# Nanobody design against ribosomal silencing factor RsfS

The target is RsfS from Pseudomonadota, a bacterial protein that attaches to the large ribosomal subunit and keeps it from joining the small one.

Target sequence: MSFVSEAENPLVLPANLSPAEVLAAVVKALEDKKAVDVVTLDLAGRTPLADFMVIATGNSDRQVKALADAVEEATRDMGIKGMRPEGLTTCHWVLMDLGDVIVHLFLPEARQFYNLEKLWTAPASEAFEADQ

The binder is a nanobody of 123 residues, numbered sequentially along the chain rather than by an antibody scheme.

Starting binder sequence: QVQLVESGGGLVQAGGSLRLSCAASGRLRLILVIGWFRQAPGKERESVAAIDWWVGNTHYADSVKGRFTISRDNSKNTVYLQMNSLKPEDTAVYYCAAGVPNPDSGPPLKVYWGQGTQVTVSS

This is the structural model for those sequences.
């Protein structure tokens, strides 16, 4: 048996795939699965690291899993390979890095606690207070 | 995996200025926030300033407001701490830290630390 559990496959993005096309597919997949409070942040002019961030809520761990699966399937159908969701163990917060688009999926309480749209203001020092 | 390397520390007279740099590498798209911390001998590490990675909002400790400025160079993946009007009480090892998601382990964020850079302010 050959299994490389800790090996990471590199993210593969088709050359002709625009960030806007990826964003549209992600948002559609989330809406089709009844995601709550889908928010898109346009990062143009703020950072070269990505073009969009998408934040959405699922009302249960099962719905968060279904949202993640829908996004993964839709983007795989576009030819994106090697994306590995993080956070699927609990589905309280799932992170999906699609290169030009970064997706965060939350349960409601986790979304309120982290509040990524505003994480970087008043509670930033609290985010650092825990030792590793 | 995020790596942080600080630079720019040194010895400076009171009233002087230094600019610290924090160069980030690795999985940069995981970073949510970069902060500067400092620790003087016999004291607890304290937050100095923080900047969000994506939007650029800043936050400062009261003891440094108006004297220190945190900023980010969007092209170099580098965060700076401009320290003006330095005082002997600013003497410390300054650390850069990056907060990244920790989704399977719960709050708070996972924190990656730099090695630290010494700042000494002489009277």
């Amino acid at each position: 048996m050959s299994f490389v559990s800790e090996a990471e496959n590199p993210l593969v993005l088709p050359a002709n795939l625009s960030p806007a096309e990826v964003l549209a597919a992600v948002v559609k997949a989330l809406e089709d699965k009844k995601a709550v409070d889908v928010v898109t942040l346009d990062l143009a002019g703020r950072t070269p690291l990505a073009d969009f961030m998408v934040i959405a809520t699922g009302n249960s761990d099962r719905q968060v899993k279904a949202l993640a699966d829908a996004v993964e399937e839709a983007t795989r159908d576009m030819g994106i390979k090697g994306m590995r969701p993080e956070g699927l163990t609990t589905c309280h917060w799932v992170l999906m890095d699609l290169g030009d688009v970064i997706v965060h999926l939350f349960l409601p309480e986790a979304r309120q606690f982290y509040n990524l749209e505003k994480l970087w203001t008043a509670p930033a020092s609290e985010a650092f207070e825990a030792d590793q | 995996q995020v790596q942080l390397v600080e630079s720019g520390g040194g010895l400076v007279q009171a009233g002087g200025s230094l600019r610290l740099s924090c160069a980030a590498s690795g999985r940069l798209r995981l970073i949510l926030v970069i902060g500067w911390f400092r620790q003087a001998p016999g004291k607890e590490r304290e937050s100095v300033a923080a900047i969000d990675w994506w939007v650029g909002n800043t936050h400062y400790a009261d003891s440094v407001k108006g004297r220190f400025t945190i900023s980010r160079d969007n092209s170099k993946n580098t965060v700076y701490l401009q320290m003006n009007s330095l005082k002997p009480e600013d003497t410390a090892v300054y650390y850069c830290a990056a907060g990244v998601p920790n989704p399977d382990s719960g709050p708070p964020l996972k924190v990656y630390w730099g090695q630290g850079t010494q700042v000494t302010v002489s009277s």

The site on the target includes strand residues such as Met53, Trp93, Leu95, Asp97 and Ile102, loops around Leu49 and Glu86, and a partly helical C-terminal stretch bearing Trp120 and Phe128. All structures and binding outcomes here are computational predictions, presumably reasonable but not measured.

Each variant is made from the running best, initially the starting binder, and compared with it. Every change is in the binder.

## p.Trp54Thr

Trp54 in CDR2 lies against target Leu43, Thr47, Leu49, Ala50, Met53 and Ile102. If p.Trp54Thr is tested, it should come out behind the running best. Threonine reaches only Leu43. Its short side chain probably leaves empty most of the hydrophobic patch that the indole covers, and Trp54 stays.

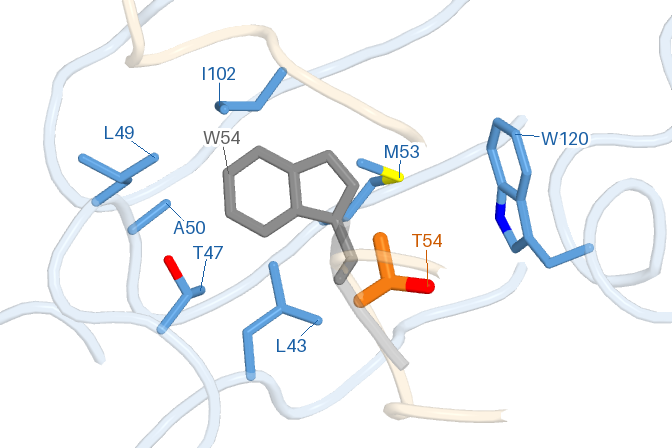
The p.Trp54Thr change among target Leu43, Leu49, Met53 and Ile102, with the old side chain gray, the new one orange and target residues blue. Each close-up shows one of several predicted models, with close polar atoms joined by dashes; a bond that most other predictions lack is treated as absent in the text.

## p.Leu28Met and p.Asp52Ile

Leu28 in CDR1 touches target Leu49, and Asp52 in CDR2 touches target Trp120. Carrying p.Leu28Met and p.Asp52Ile, the binder is predicted to bind far worse than the running best. The model cannot place it on the target with confidence, so there are no new contacts to interpret. Either change could be responsible, and both are dropped.

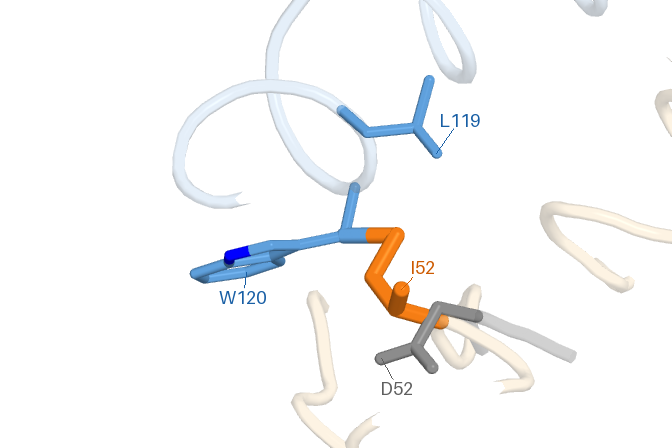
The p.Asp52Ile change beside target Leu119 and Trp120.

## p.Val111Tyr

Val111 in CDR3 rests against target Phe128. When placed in the running best, p.Val111Tyr shifts predicted binding unfavorably. Tyrosine meets target Ala127 instead, and the binder moves, separating its Pro103 from target Glu86 and its Pro107 from target Phe113. The ring may be too bulky to sit where valine does. Val111 is retained.

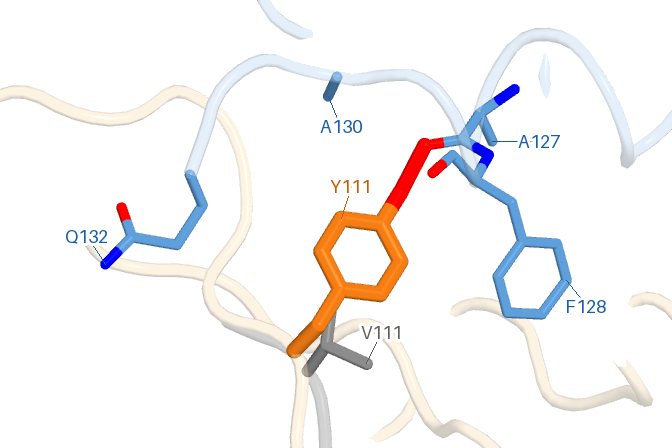
The p.Val111Tyr change near target Ala127, Phe128 and Ala130.

## p.Leu28Asp and p.Asn57Lys

Leu28 contacts target Leu49, while Asn57 in CDR2 only grazes target Trp120. Together, p.Leu28Asp and p.Asn57Lys make predicted binding weaker. Neither new residue finds a lasting partner, and binder Asn74 loses its hydrogen bond to the backbone of target Arg46. Charged groups may suit these nonpolar neighbors poorly, though the two effects cannot be separated. Neither change is kept.

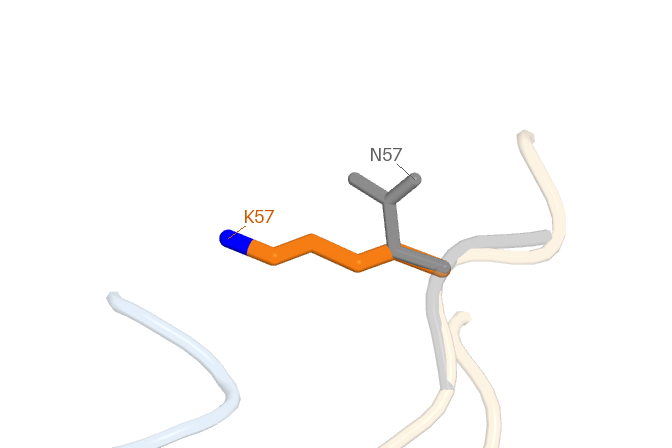
The p.Asn57Lys change, with the old binder laid onto the new pose and no target residue near enough to draw.

## p.Val55Gly

Val55 in CDR2 leans on target Trp120. If the binder is given p.Val55Gly, it will likely bind the target worse. Glycine makes only marginal contact with target Arg46 and Trp120, and binder Leu109 comes away from target Trp93. Removing the side chain presumably costs hydrophobic contact and loosens the loop, so Val55 stays.

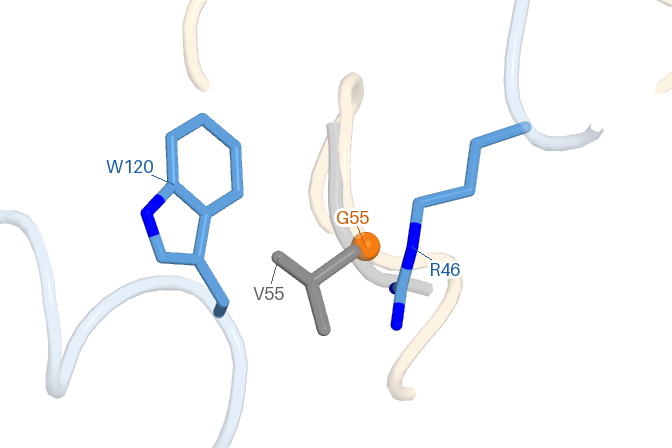
The p.Val55Gly change beside target Arg46 and Trp120.

## p.Leu109Val

Leu109 in CDR3 touches target Trp93 and Ala127. Tested alone, p.Leu109Val should fall behind the running best. Valine keeps Ala127 and picks up target Tyr114, but no longer meets Trp93. The branch is still hydrophobic, which suggests that leucine's extra reach is what matters. The change is discarded.

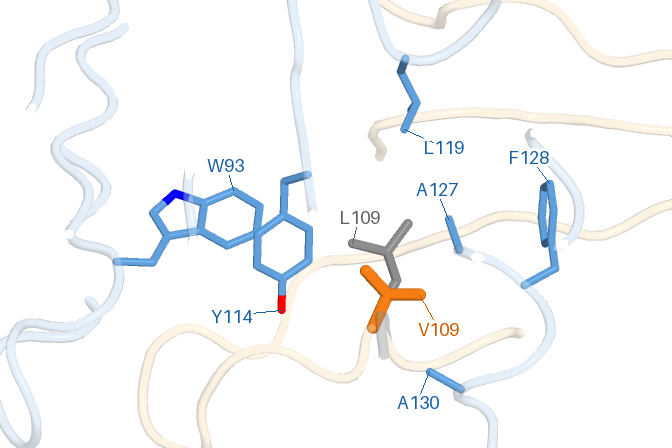
The p.Leu109Val change among target Trp93, Tyr114, Ala127 and Phe128.

## p.Leu30Arg

Leu30 in CDR1 brushes target Glu86 and Leu95. Carrying p.Leu30Arg, the binder is expected to bind better than the running best. Arginine forms a salt bridge with Glu86, giving that carboxylate a partner that leucine cannot supply.

Nearby, binder Arg29 trades its side-chain packing with target Leu49 for hydrogen bonds to the backbone of target Leu49 and Gly99. Those bonds also appear in several weaker variants, so the salt bridge is the likelier cause of the gain. This variant becomes the running best.

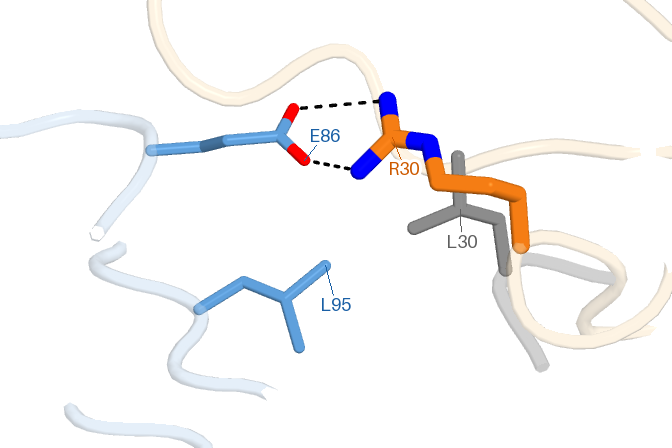
The p.Leu30Arg change beside target Glu86 and Leu95.

## p.His59Leu

His59 in CDR2 touches target Thr121 and hydrogen bonds to target Ser125. Placed in the running best, p.His59Leu leaves predicted binding about where it was. Leucine gives up the hydrogen bond but lies against both Thr121 and target Trp120. The added nonpolar contact may offset the lost polar one. His59 is retained.

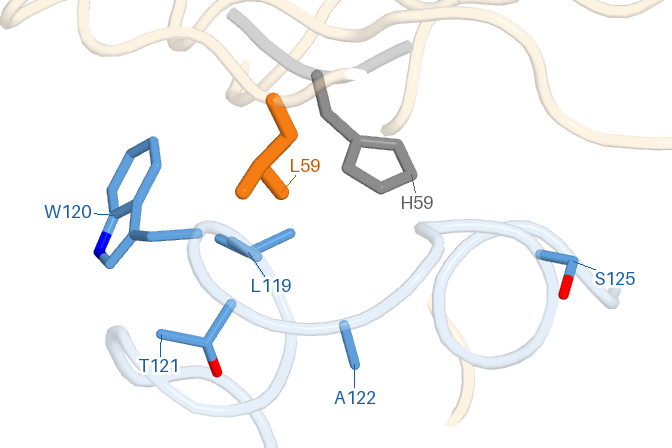
The p.His59Leu change near target Trp120, Thr121 and Ser125.

## p.Asp104Tyr

Asp104 in CDR3 sits against target Gly87 and hydrogen bonds to its backbone. In the model, p.Asp104Tyr makes binding much weaker. Tyrosine holds no consistent contact and the binder shifts, pulling its Val33 off target Phe128 and its Asp52 and Val55 off target Trp120. A large aromatic ring probably cannot take the place of a small carboxylate against this loop. Asp104 stays.

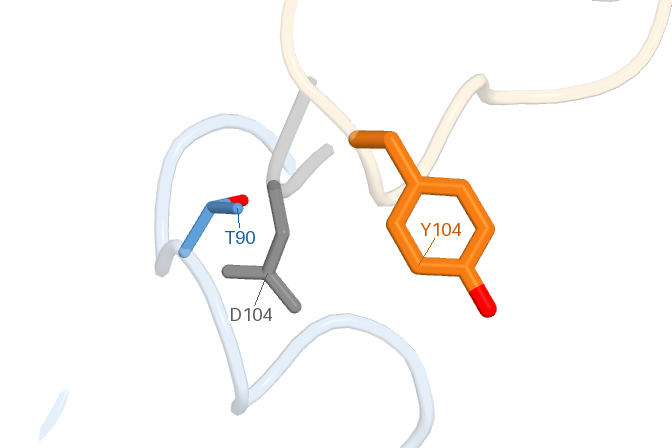
The p.Asp104Tyr change near target Thr90, with the old binder laid onto the new pose.

## p.Ile34Tyr and p.His59Tyr

Ile34 in CDR1 has no regular target contact, while His59 meets target Thr121 and Ser125. If the binder is given p.Ile34Tyr and p.His59Tyr, it will likely bind the target far worse. Tyr34 also stays off the target, and Tyr59 exchanges histidine's partners for target Trp120.

These contacts hardly explain so large a drop. Bulk at position 34 might disturb the nanobody's own packing, but neither tyrosine is tested alone. Both are dropped.

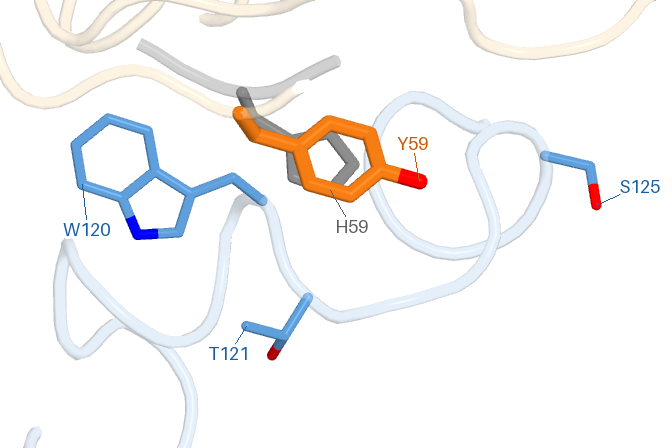
The p.His59Tyr change near target Trp120, Thr121 and Ser125.

## p.Asp104Glu

Asp104 contacts target Gly87 and bonds to its backbone. If p.Asp104Glu is tested, it should come out roughly level with the running best. Glutamate preserves both interactions and adds a hydrogen bond to target Thr89, with no clear benefit. Set beside the tyrosine result, this suggests that the position accepts a carboxylate of either length. The running best keeps aspartate.

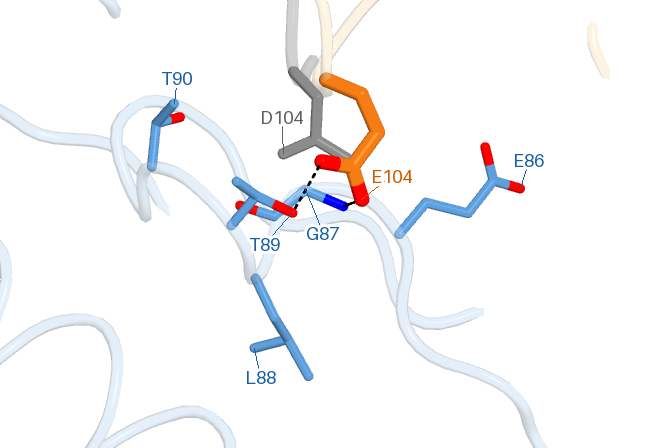
The p.Asp104Glu change beside target Glu86, Gly87 and Thr89.

## p.Val111Thr

Val111 lies against target Phe128. With p.Val111Thr, the binder is predicted to bind better than the running best. Threonine keeps Phe128 and adds contact with target Glu129, including hydrogen bonding to its backbone. Elsewhere, binder Val33 gains target Trp120 while binder Val55 loses it.

Unlike tyrosine, threonine has nearly the shape of valine, so it probably supplies a hydroxyl without crowding the site. The change is carried forward alongside p.Leu30Arg.

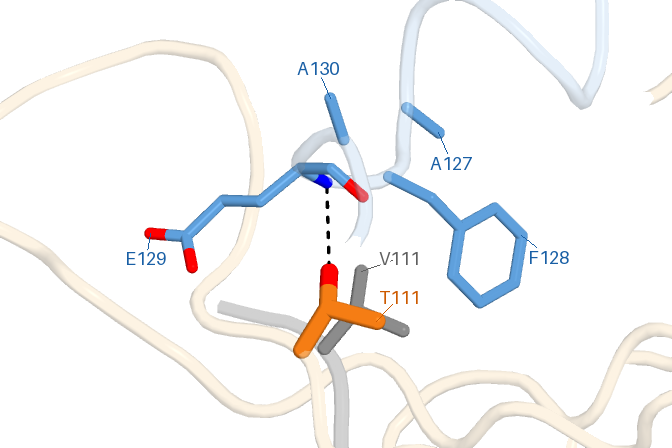
The p.Val111Thr change beside target Phe128 and Glu129.

## p.Arg29Lys

Arg29 in CDR1 forms a salt bridge with target Asp97 and hydrogen bonds to the backbone of target Leu49 and Gly99. Introduced into the running best, p.Arg29Lys moves predicted binding in an unfavorable direction. Lysine keeps the salt bridge and the Gly99 bond, and lies along Leu49 and target Ile102, but loses the Leu49 backbone bond. Its compact amine probably cannot span the acceptors that arginine's broad guanidinium reaches. Arg29 stays.

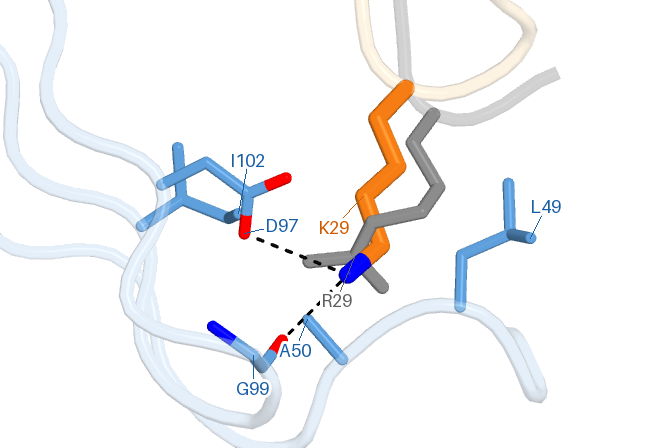
The p.Arg29Lys change among target Leu49, Asp97, Gly99 and Ile102.

## p.Arg30Pro

Arg30 pairs with target Glu86 in a salt bridge. The p.Arg30Pro change makes computed binding far weaker. Proline has no steady partner, the binder shifts, and its Trp54 loses target Thr47. Besides removing the charge, proline restricts the backbone and may reshape CDR1, which could explain the size of the loss. Arg30 is retained.

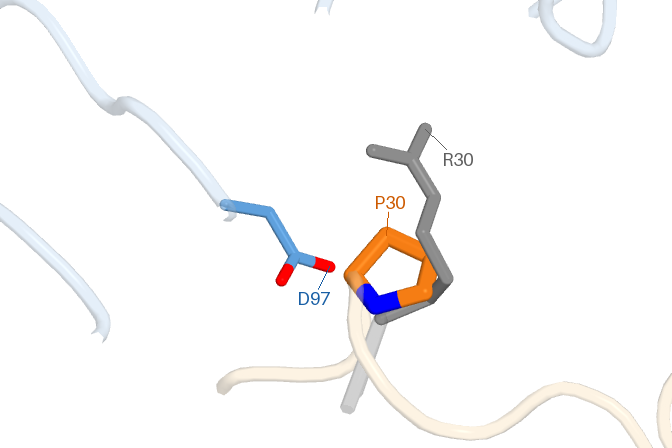
The p.Arg30Pro change near target Asp97, with the old binder laid onto the new pose.

## p.Arg29Lys and p.Ile34Val

Arg29 engages target Asp97 and the backbone of target Leu49 and Gly99, while Ile34 now just skims target Phe128. Given p.Arg29Lys and p.Ile34Val, the binder will likely bind the target worse. Lysine again lacks the Leu49 backbone bond, and valine has no stable contact. The pose moves, and framework Phe37 of the binder leaves target Ser125 and Phe128.

Lysine is unfavorable by itself, so all that can be said of valine is that it does not rescue it. Neither change is kept.

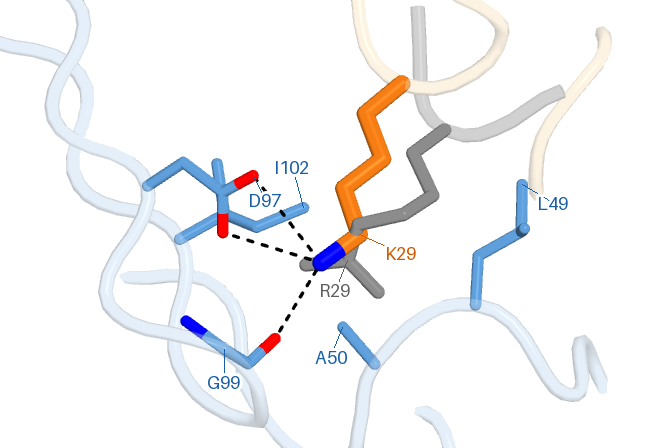
The p.Arg29Lys change in this paired variant, with target Leu49, Asp97, Gly99 and Ile102.

## p.Gly99Leu and p.Pro101Ala

In CDR3, binder Gly99 makes faint contact with target Phe128, and Pro101 rests on target Trp93 and Leu95. If p.Gly99Leu and p.Pro101Ala are tested together, they should come out ahead of the running best. Leu99 fits against target Ala127 and Phe128, while Ala101 keeps only Trp93.

The binder shifts, letting its Arg30 reach Leu95 and form a salt bridge with target Asp97, and its Arg27 pair with target Glu86. Leucine may fill hydrophobic space that glycine leaves open, and alanine may let the loop adjust, but neither can take the credit alone. Both changes are carried forward.

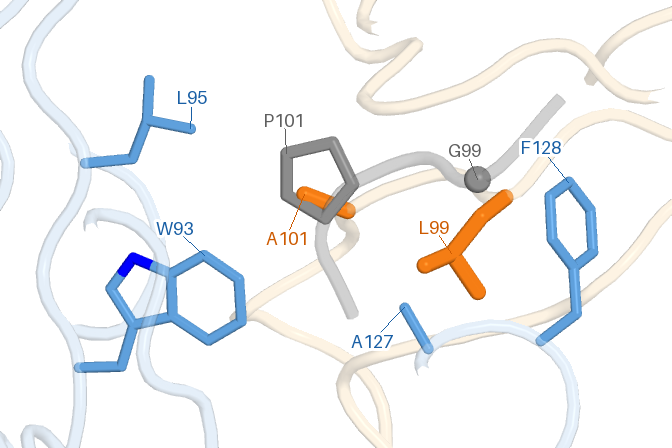
The p.Gly99Leu and p.Pro101Ala changes with target Trp93, Leu95, Ala127 and Phe128.

## The best design

The best design overall carries p.Leu30Arg, p.Gly99Leu, p.Pro101Ala and p.Val111Thr. It is predicted to bind far better than the starting binder, and the model is confident in its interface.

Final binder sequence: QVQLVESGGGLVQAGGSLRLSCAASGRLRRILVIGWFRQAPGKERESVAAIDWWVGNTHYADSVKGRFTISRDNSKNTVYLQMNSLKPEDTAVYYCAALVANPDSGPPLKTYWGQGTQVTVSS

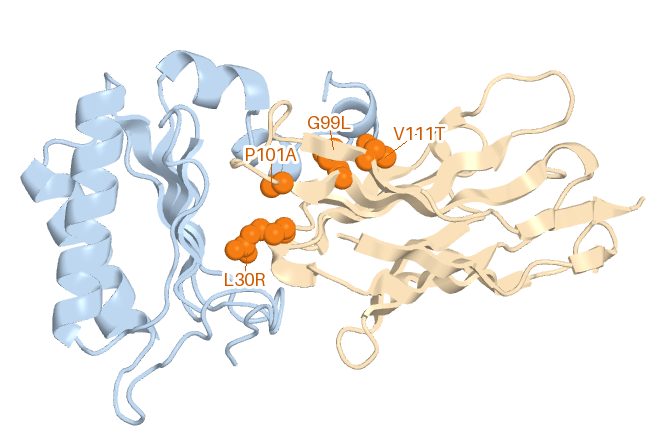
The whole final complex, with the target pale blue, the binder pale orange and side chains that differ from the start as orange spheres.

## What the predictions favor against RsfS

The predictions favor positive charge in CDR1, facing target Glu86 and Asp97. Binder Arg27, Arg29 and Arg30 supply it. Arginine does better than leucine or proline at position 30, and better than lysine at position 29, where it also bonds to the target backbone.

Hydrophobic side chains of suitable size carry much of the rest. Binder Trp54 covers target Leu49, Met53 and Ile102, Val55 meets target Trp120, and Leu109 reaches target Trp93. Target Phe128 is surrounded by binder Val33, Phe37, Ala97, Leu99 and Thr111, with Leu99 supported only in combination with Ala101.

Position 111 favors a small branched residue, with threonine ahead of valine, although its bonds to target Glu129 do not persist in the final pose. Position 104 suits an acidic residue, and the final Asp104 forms a salt bridge with target Arg84. Position 59 tolerates histidine or leucine.

The predictions argue against shrinking positions 54, 55 or 109, against tyrosine at 104 or 111, and against lysine at 29 or proline at 30. The paired changes at 28 and 52, at 28 and 57, and at 34 and 59 are also disfavored, though which member of each pair is responsible remains unknown.